A binder for this site on a DUF1364 domain-containing protein from Burkholderiales faces a helical surface, bordered by loops, where hydrophobic side chains lie among charged ones. The chemical problem is to bury the former without stranding the latter away from water. All structures and binding effects described here come from computation, with none measured.

The target sequence is: MTARLIGIPKPQTFRSEKLRRAVATLPCQACGRSGSTQAAHANMGKGMGIKASDALVAALCTKCHSELDQGGKMSKVARREFEAEMVLKTYVALIEAGVIGVLK

The starting nanobody, and first running best, is: QVQLQESGGGLVQAGGSLRLSCVASGRSISLLIMVWFRQAPGKERKFVAAIYGGITLYAESVKGRFTISRDNAKNTVHLQMNSLKPEDTAVYYCHSLDTEVVIAYWGKGTQVTVSS

The predicted pose of the binder on its target:
């Protein structure tokens, strides 16, 4: 079954629940492990009063998610680049899986 | 609200080049994840290339041949397609995600046909 996530003017409720369930079906975008993938919220979209959104999540297994949460093993710059890459990979995977559709 | 308009498609011989453009309006492309997808007849849409901030990603089938870039002054994303093959024939769609409001948009697509 393919679920579609459609962006709407007030996306918070739909965005959180549907997106998190869809992310759980993906392999870890860092290491490729399946079966334990979680939606990790990245910090790169925060600041200047901007609320982080589910579109800024990374699909990571529990191990890779824990490493991201710990911080301190990477420079701040390297961490932000890693988060951006994971977010972008996750987003592309969701579209290719048919989870995200066209908003008209 | 974001509107996307693709251009630059056409008919080209194998080995040739094309440059696709996607002009965005309504939001600065610096706030958008920008993605190119393509869809061949009877097939599902497939990822081609994406750009977000300083990060680019490419499908394995196009690495080394296609380059995604952006021109912030013109609010435009480009896809430079070199060494084109018949299997690159598809409708190419520009796609964006506005990361502030979590709304995704698609363009209408532009046809690329590569003849052998």
């Amino acid at each position: 079954m393919t679920a579609r996530l459609i962006g709407i003017p007030k996306p918070q409720t739909f965005r959180s629940e549907k997106l998190r369930r869809a992310v759980a079906t993906l392999p870890c975008q860092a290491c490729g492990r399946s079966g334990s993938t979680q939606a990790a919220h990245a910090n790169m979209g925060k600041g200047m009063g901007i609320k982080a959104s589910d579109a800024l999540v990374a699909a990571l297994c529990t191990k890779c998610h824990s490493e991201l949460d710990q911080g301190g093993k990477m420079s701040k710059v390297a961490r932000r680049e890693f988060e951006a890459e994971m977010v972008l990979k996750t987003y592309v995977a969701l579209i290719e899986a048919g989870v995200i559709g066209v908003l008209k | 609200q974001v509107q996307l308009q693709e251009s630059g498609g056409g008919l080209v011989q194998a080995g040739g080049s094309l440059r696709l453009s996607c002009v965005a309006s309504g939001r600065s492309i610096s706030l958008l994840i920008m993605v190119w997808f393509r869809q061949a007849p009877g097939k599902e849409r497939k990822f081609v290339a994406a750009i977000y901030g300083g990060i680019t990603l490419y499908a394995e089938s196009v690495k080394g041949r296609f380059t995604i870039s952006r021109d912030n002054a013109k609010n435009t994303v480009h896809l430079q397609m070199n060494s084109l093959k018949p299997e690159d024939t598809a409708v190419y769609y520009c796609h964006s995600l506005d990361t502030e409001v979590v709304i995704a948009y698609w363009g209408k697509g532009t046809q690329v046909t590569v003849s052998s």

Numbering runs sequentially along each chain rather than following an antibody scheme. All mutations are in the binder, and each design is made from and compared with the running best.

## Design 1: A50W and L57S

In CDR2, Ala50 rests on the target's Leu88, and Leu57 on its Leu88 and Lys89. Per the model, A50W with L57S probably impairs recognition severely. No reliable pose emerges. Tryptophan may crowd the helix, or serine may leave it uncovered.

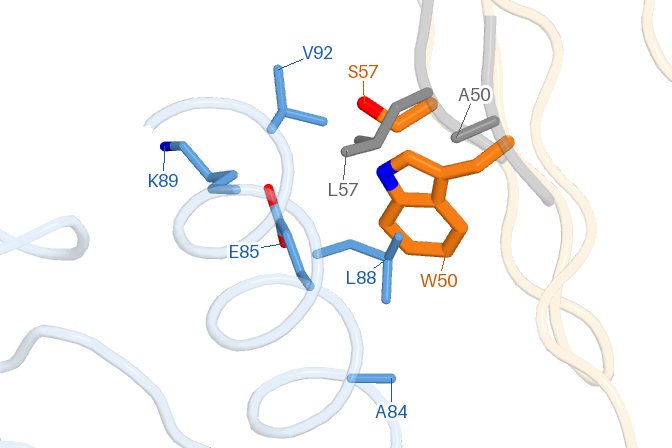
A50W and L57S near the target's Leu88, Lys89 and Val92, with old side chains gray, new ones orange and target residues blue. Dashes in these pictures mark polar contacts in a single prediction; the text counts only contacts that most of the models share.

## Design 2: V102S and I103Y

In CDR3, Val102 lies against the target's Ser53 and Ala55, while Ile103 has no stable partner. The V102S/I103Y variant is thought to be about as able to bind, and is not kept. The pose shifts, Ser102 hydrogen-bonds to the target's Ser53, and Tyr103 grazes its Pro11. The polar bond may simply offset the lost packing.

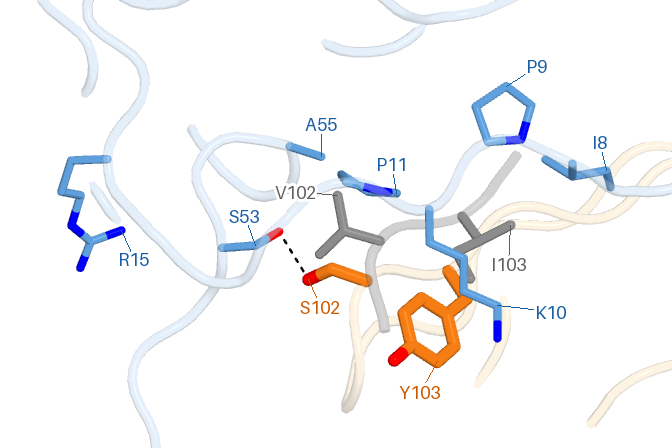
V102S and I103Y near the target's Pro11, Ser53 and Ala55.

## Design 3: A50K and T99D

Ala50 sits on the target's Leu88, and CDR3's Thr99 on its Leu56. The predicted outcome of A50K with T99D for engagement of the target is a large loss. The complex cannot be placed with confidence. Both mutations bring charge toward a leucine, where shedding water is probably costly.

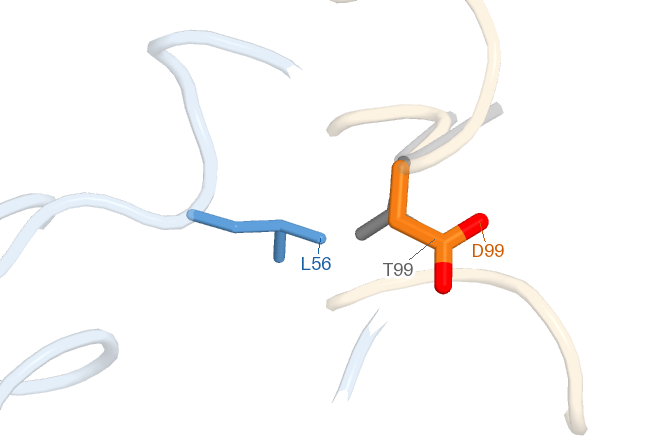
T99D beside the target's Leu56, overlaid on the earlier pose.

## Design 4: Y52S and H95F

CDR2's Tyr52 covers the target's Met44 and Leu88. CDR3's His95 contacts its Tyr91 and Ile95, hydrogen-bonding to the tyrosine. Per the model, Y52S with H95F probably impairs recognition. In a shifted pose, Ser52 retains only the target's Leu88 and Phe95 only its Ile95. The lost aromatic cover, the lost hydrogen bond or both could be responsible.

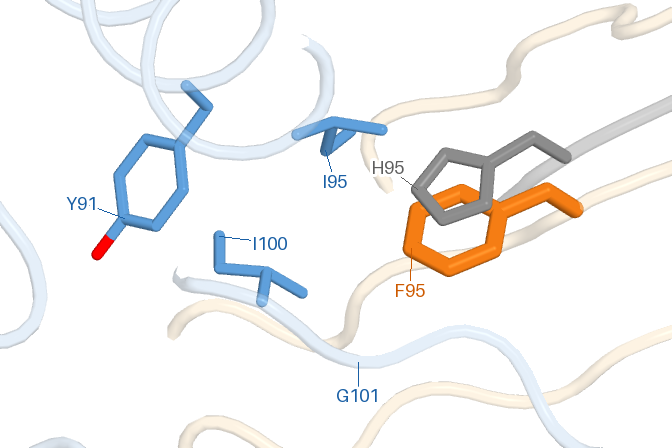
H95F near the target's Tyr91 and Ile95.

## Design 5: E100K and I103Y

In CDR3, Glu100 only brushes the target's Ile50, and Ile103 makes no lasting contact. The E100K/I103Y variant is expected to bind about as well, and is set aside. The pose moves, leaving Lys100 and Tyr103 just within reach of the target's Asp54 and Ile8, respectively. Such marginal contacts may explain why even a charge reversal matters little.

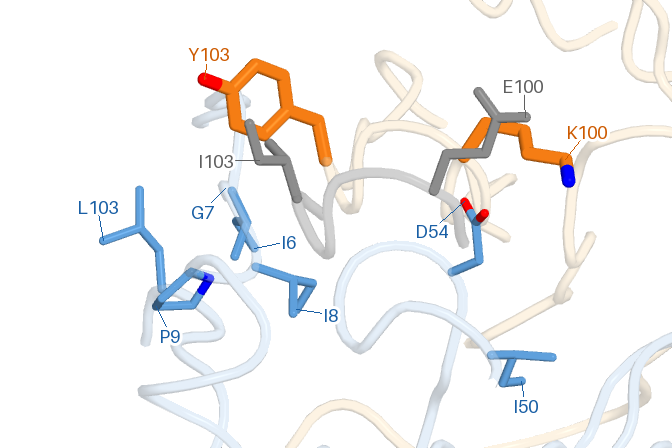
E100K and I103Y near the target's Asp54 and Ile8.

## Design 6: L57A and S96N

Leu57 spans the target's Leu88 and Lys89, while CDR3's Ser96 skims its Tyr91. For engagement, the computed outcome of L57A with S96N is a heavy loss. No dependable pose is found. Alanine may be too short to cover the helix, though asparagine could also disturb CDR3.

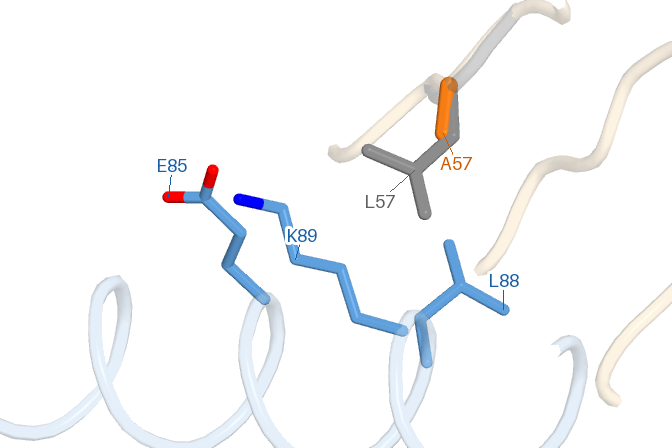
L57A near the target's Leu88 and Lys89, overlaid on the earlier pose.

## Design 7: I55A

CDR2's Ile55 leans on the target's Glu85. Per the model, I55A probably enhances recognition, and it becomes the running best. Ala55 meets the target's Ala84 as well as Glu85. As the pose adjusts, Tyr52 gains the target's Val87 and Leu57 its Val92, although Phe47 loses a backbone hydrogen bond to its Glu96. Less bulk beside the glutamate plausibly lets CDR2 settle against the helix.

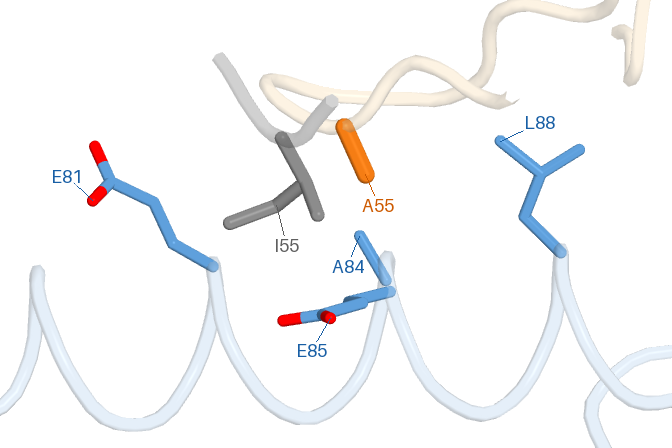
I55A near the target's Ala84 and Glu85.

## Design 8: V35R and L57F

CDR1's Val35 lightly touches the target's Tyr91, and Leu57 now covers its Leu88, Lys89 and Val92. The V35R/L57F variant is thought to be much less able to bind. It yields no trustworthy pose. Arginine may bury a charge near the tyrosine, or the rigid phenyl ring may fit the helix poorly.

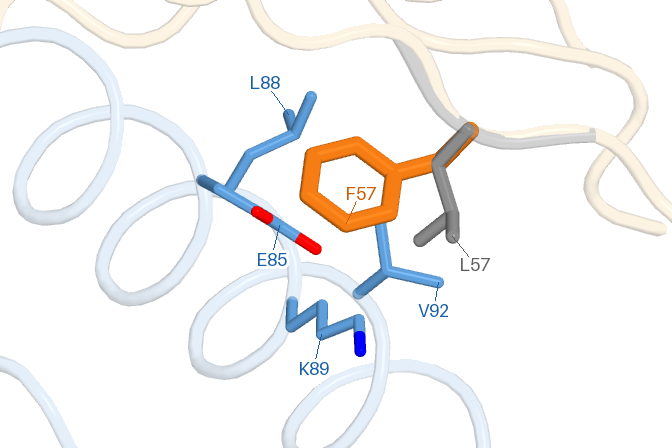
L57F near the target's Leu88, Lys89 and Val92, overlaid on the earlier pose.

## Design 9: V101T

CDR3's Val101 has no persistent target contact. The modelled outcome of V101T for engagement is essentially no change, so valine stays. Thr101 scarcely reaches the target's Thr13, and a similarly shaped side chain at a probably exposed position has little to alter.

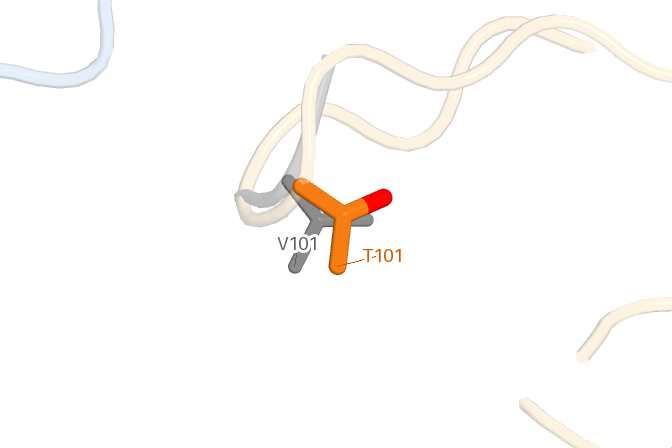
V101T, with no target residue close enough to draw.

## Design 10: T56I

CDR2's Thr56 sits at the fringe of the target's Leu88. Per the model, T56I probably leaves recognition intact, and it is not retained. Ile56 remains just as peripheral, so its added hydrophobic surface apparently goes unused.

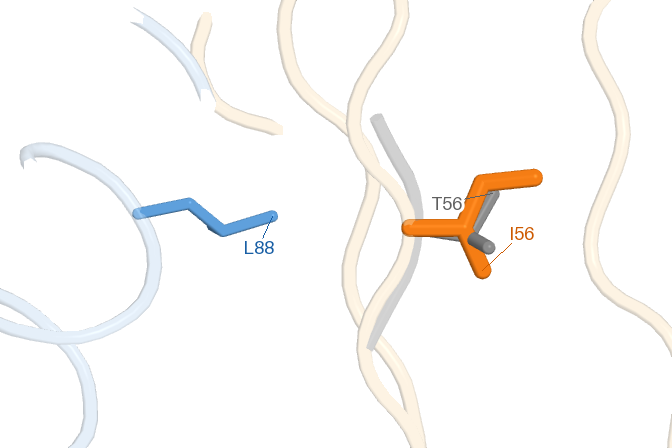
T56I near the target's Leu88, with the old binder overlaid on the new pose.

## Design 11: Y52F and L97F

Tyr52 now nestles among the target's Met44, Leu56, Ala84, Val87 and Leu88. CDR3's Leu97 contacts its Phe14 and Tyr91. The Y52F/L97F variant is predicted to bind better, and both mutations carry forward. In an altered pose, Phe52 keeps those partners and adds the target's Ile50, while Phe97 lies on its Ala55 and Tyr91. Removing a hydroxyl from nonpolar surroundings may help, as may a second ring against Tyr91.

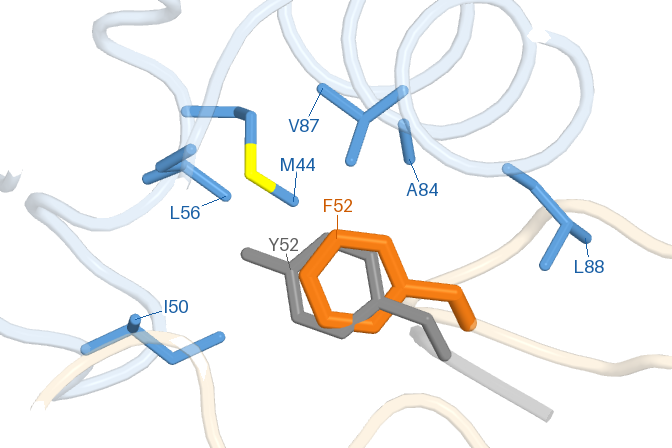
Y52F among the target's Met44, Ile50, Leu56, Ala84, Val87 and Leu88.

## Design 12: V102G and I103Q

Val102 now presses on the target's Phe14 and Ala55, while Ile103 grazes its Leu5. The computed outcome of V102G with I103Q for engagement is an improvement, giving a new running best. Neither new residue makes a firm contact, and Phe52 loses the target's Ile50. However, the pose shifts and Glu100 gains a backbone hydrogen bond to the target's Ser53, perhaps because glycine lets CDR3 bend more freely.

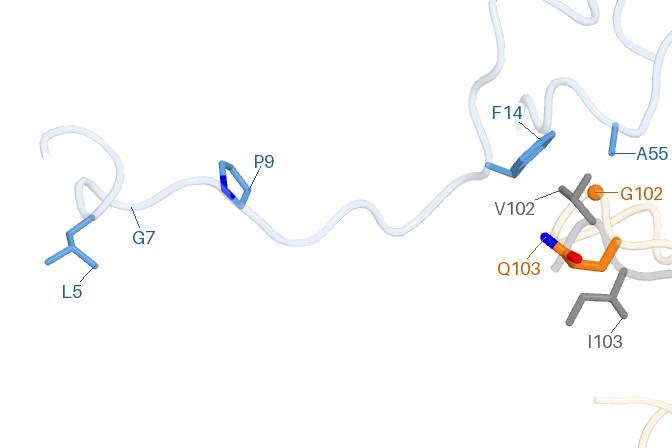
V102G and I103Q near the target's Leu5, Phe14 and Ala55.

## Design 13: I29L and A104I

CDR1's Ile29 has no regular partner, and CDR3's Ala104 only brushes the target's Tyr91. Per the model, I29L with A104I probably enhances recognition, and both are kept. Leu29 still makes no steady contact, whereas Ile104 reaches the target's Leu103 and Val35 gains its Ile95. Extended hydrophobic packing is a plausible reason, although neither mutation is tested alone.

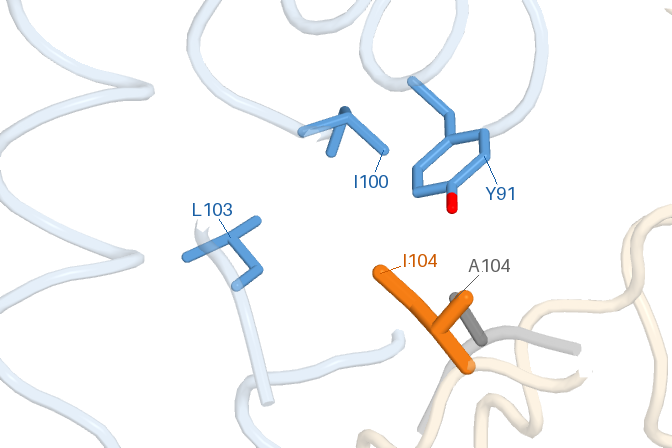
A104I near the target's Tyr91, Ile100 and Leu103.

## Design 14: H95I and I104L

His95 rests on and hydrogen-bonds to the target's Tyr91, while Ile104 contacts its Leu103. The H95I/I104L variant is thought to be far less able to bind. The binder's Ile95 finds no stable partner, Leu104 merely skims the target's Gly101, and Glu100 loses its bond to the target's Ser53. As in design 4, replacing histidine removes the bond to Tyr91, which suggests that it matters, though a second mutation accompanies it both times.

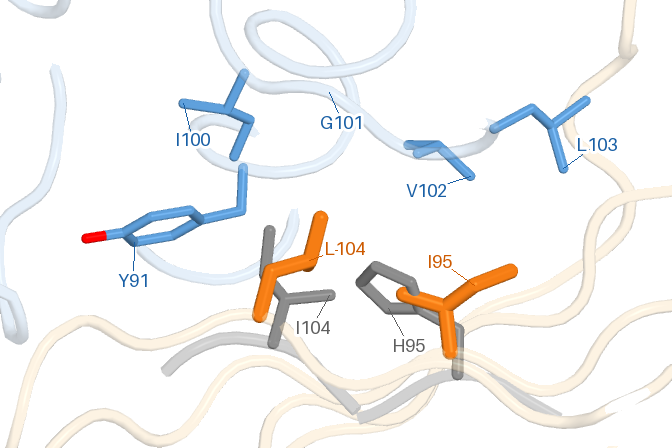
H95I and I104L near the target's Tyr91, Gly101 and Leu103.

## Design 15: F52V and Q103R

Phe52 fills the patch formed by the target's Met44, Leu56, Ala84, Val87 and Leu88, while Gln103 lightly touches its Lys104. The predicted outcome of F52V with Q103R for engagement is a loss. Val52 no longer reaches the target's Leu56 or Val87, and Arg103 holds no contact. Valine, like serine earlier, is probably too small here.

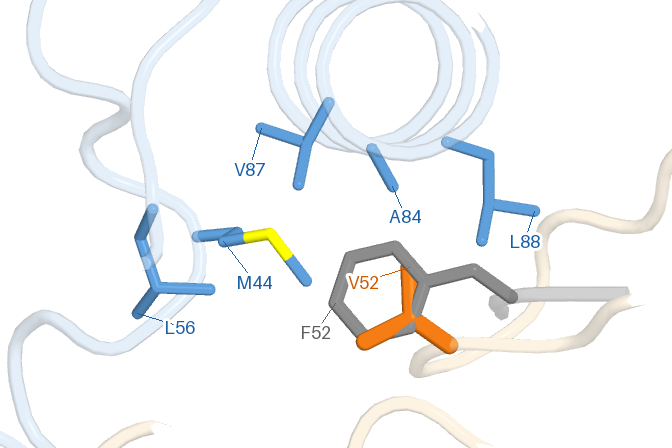
F52V among the target's Met44, Leu56, Ala84, Val87 and Leu88.

## Design 16: G54S and L57K

CDR2's Gly54 makes no consistent contact, and Leu57 covers the target's Leu88, Lys89 and Val92. Per the model, G54S with L57K probably leaves recognition intact, and neither is adopted. Ser54 grazes the target's Glu81. Lys57 keeps the target's Lys89 and Val92, while the binder's Ala55 picks up Leu88. Lysine's flexible hydrocarbon stem may stand in for leucine in a way that serine, alanine and phenylalanine perhaps cannot.

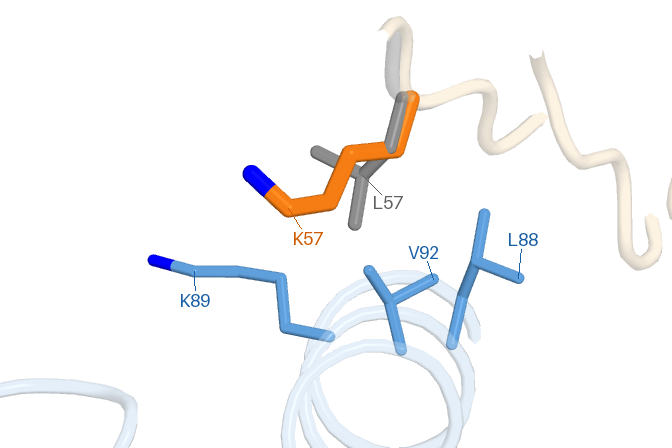
L57K near the target's Leu88, Lys89 and Val92.

## What the target asks of a binder

The overall best is design 13, which carries I29L, Y52F, I55A, L97F, V102G, I103Q and A104I. It is predicted to bind far better than the start, with a confidently modelled interface.

Its sequence is: QVQLQESGGGLVQAGGSLRLSCVASGRSLSLLIMVWFRQAPGKERKFVAAIFGGATLYAESVKGRFTISRDNAKNTVHLQMNSLKPEDTAVYYCHSFDTEVGQIYWGKGTQVTVSS

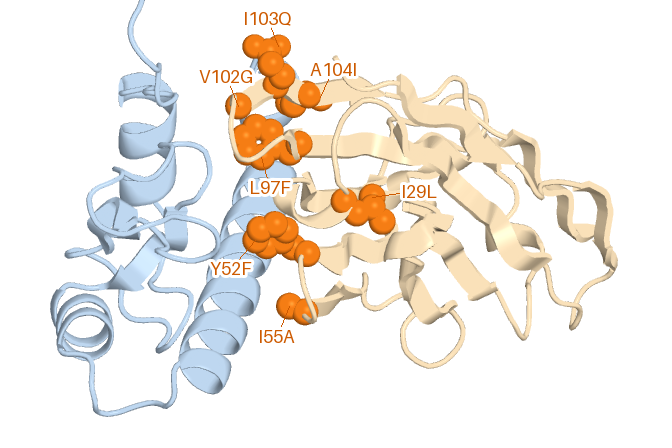
The whole final complex, with the target pale blue, the binder pale orange and side chains that differ from the start as orange spheres.

The predictions favor hydrophobic coverage of the target's helix, with a few polar anchors. Binder position 52 suits an aromatic ring spanning the target's Met44, Leu56, Ala84, Val87 and Leu88. Position 55 suits a small residue beside its Glu85, the only gain traced to a single mutation. Position 57 appears to need a long, flexible side chain across its Lys89 and Val92.

The target's Tyr91 is best surrounded by Ile33, Val35, Phe97 and a hydrogen-bonding His95. The framework's Phe37 and Phe47 cover the target's Ile95 and Val92, respectively, and Ile104 reaches its Leu103. Glycine at 102 may help Thr99 and Glu100 form their backbone hydrogen bonds with the target's Ser53, while positions 56 and 101 seem tolerant.

On the evidence of paired mutations, the predictions argue against shrinking residues 52 or 57, placing a ring at 57, replacing His95, enlarging Ala50, or bringing charge to positions 35, 50 or 99.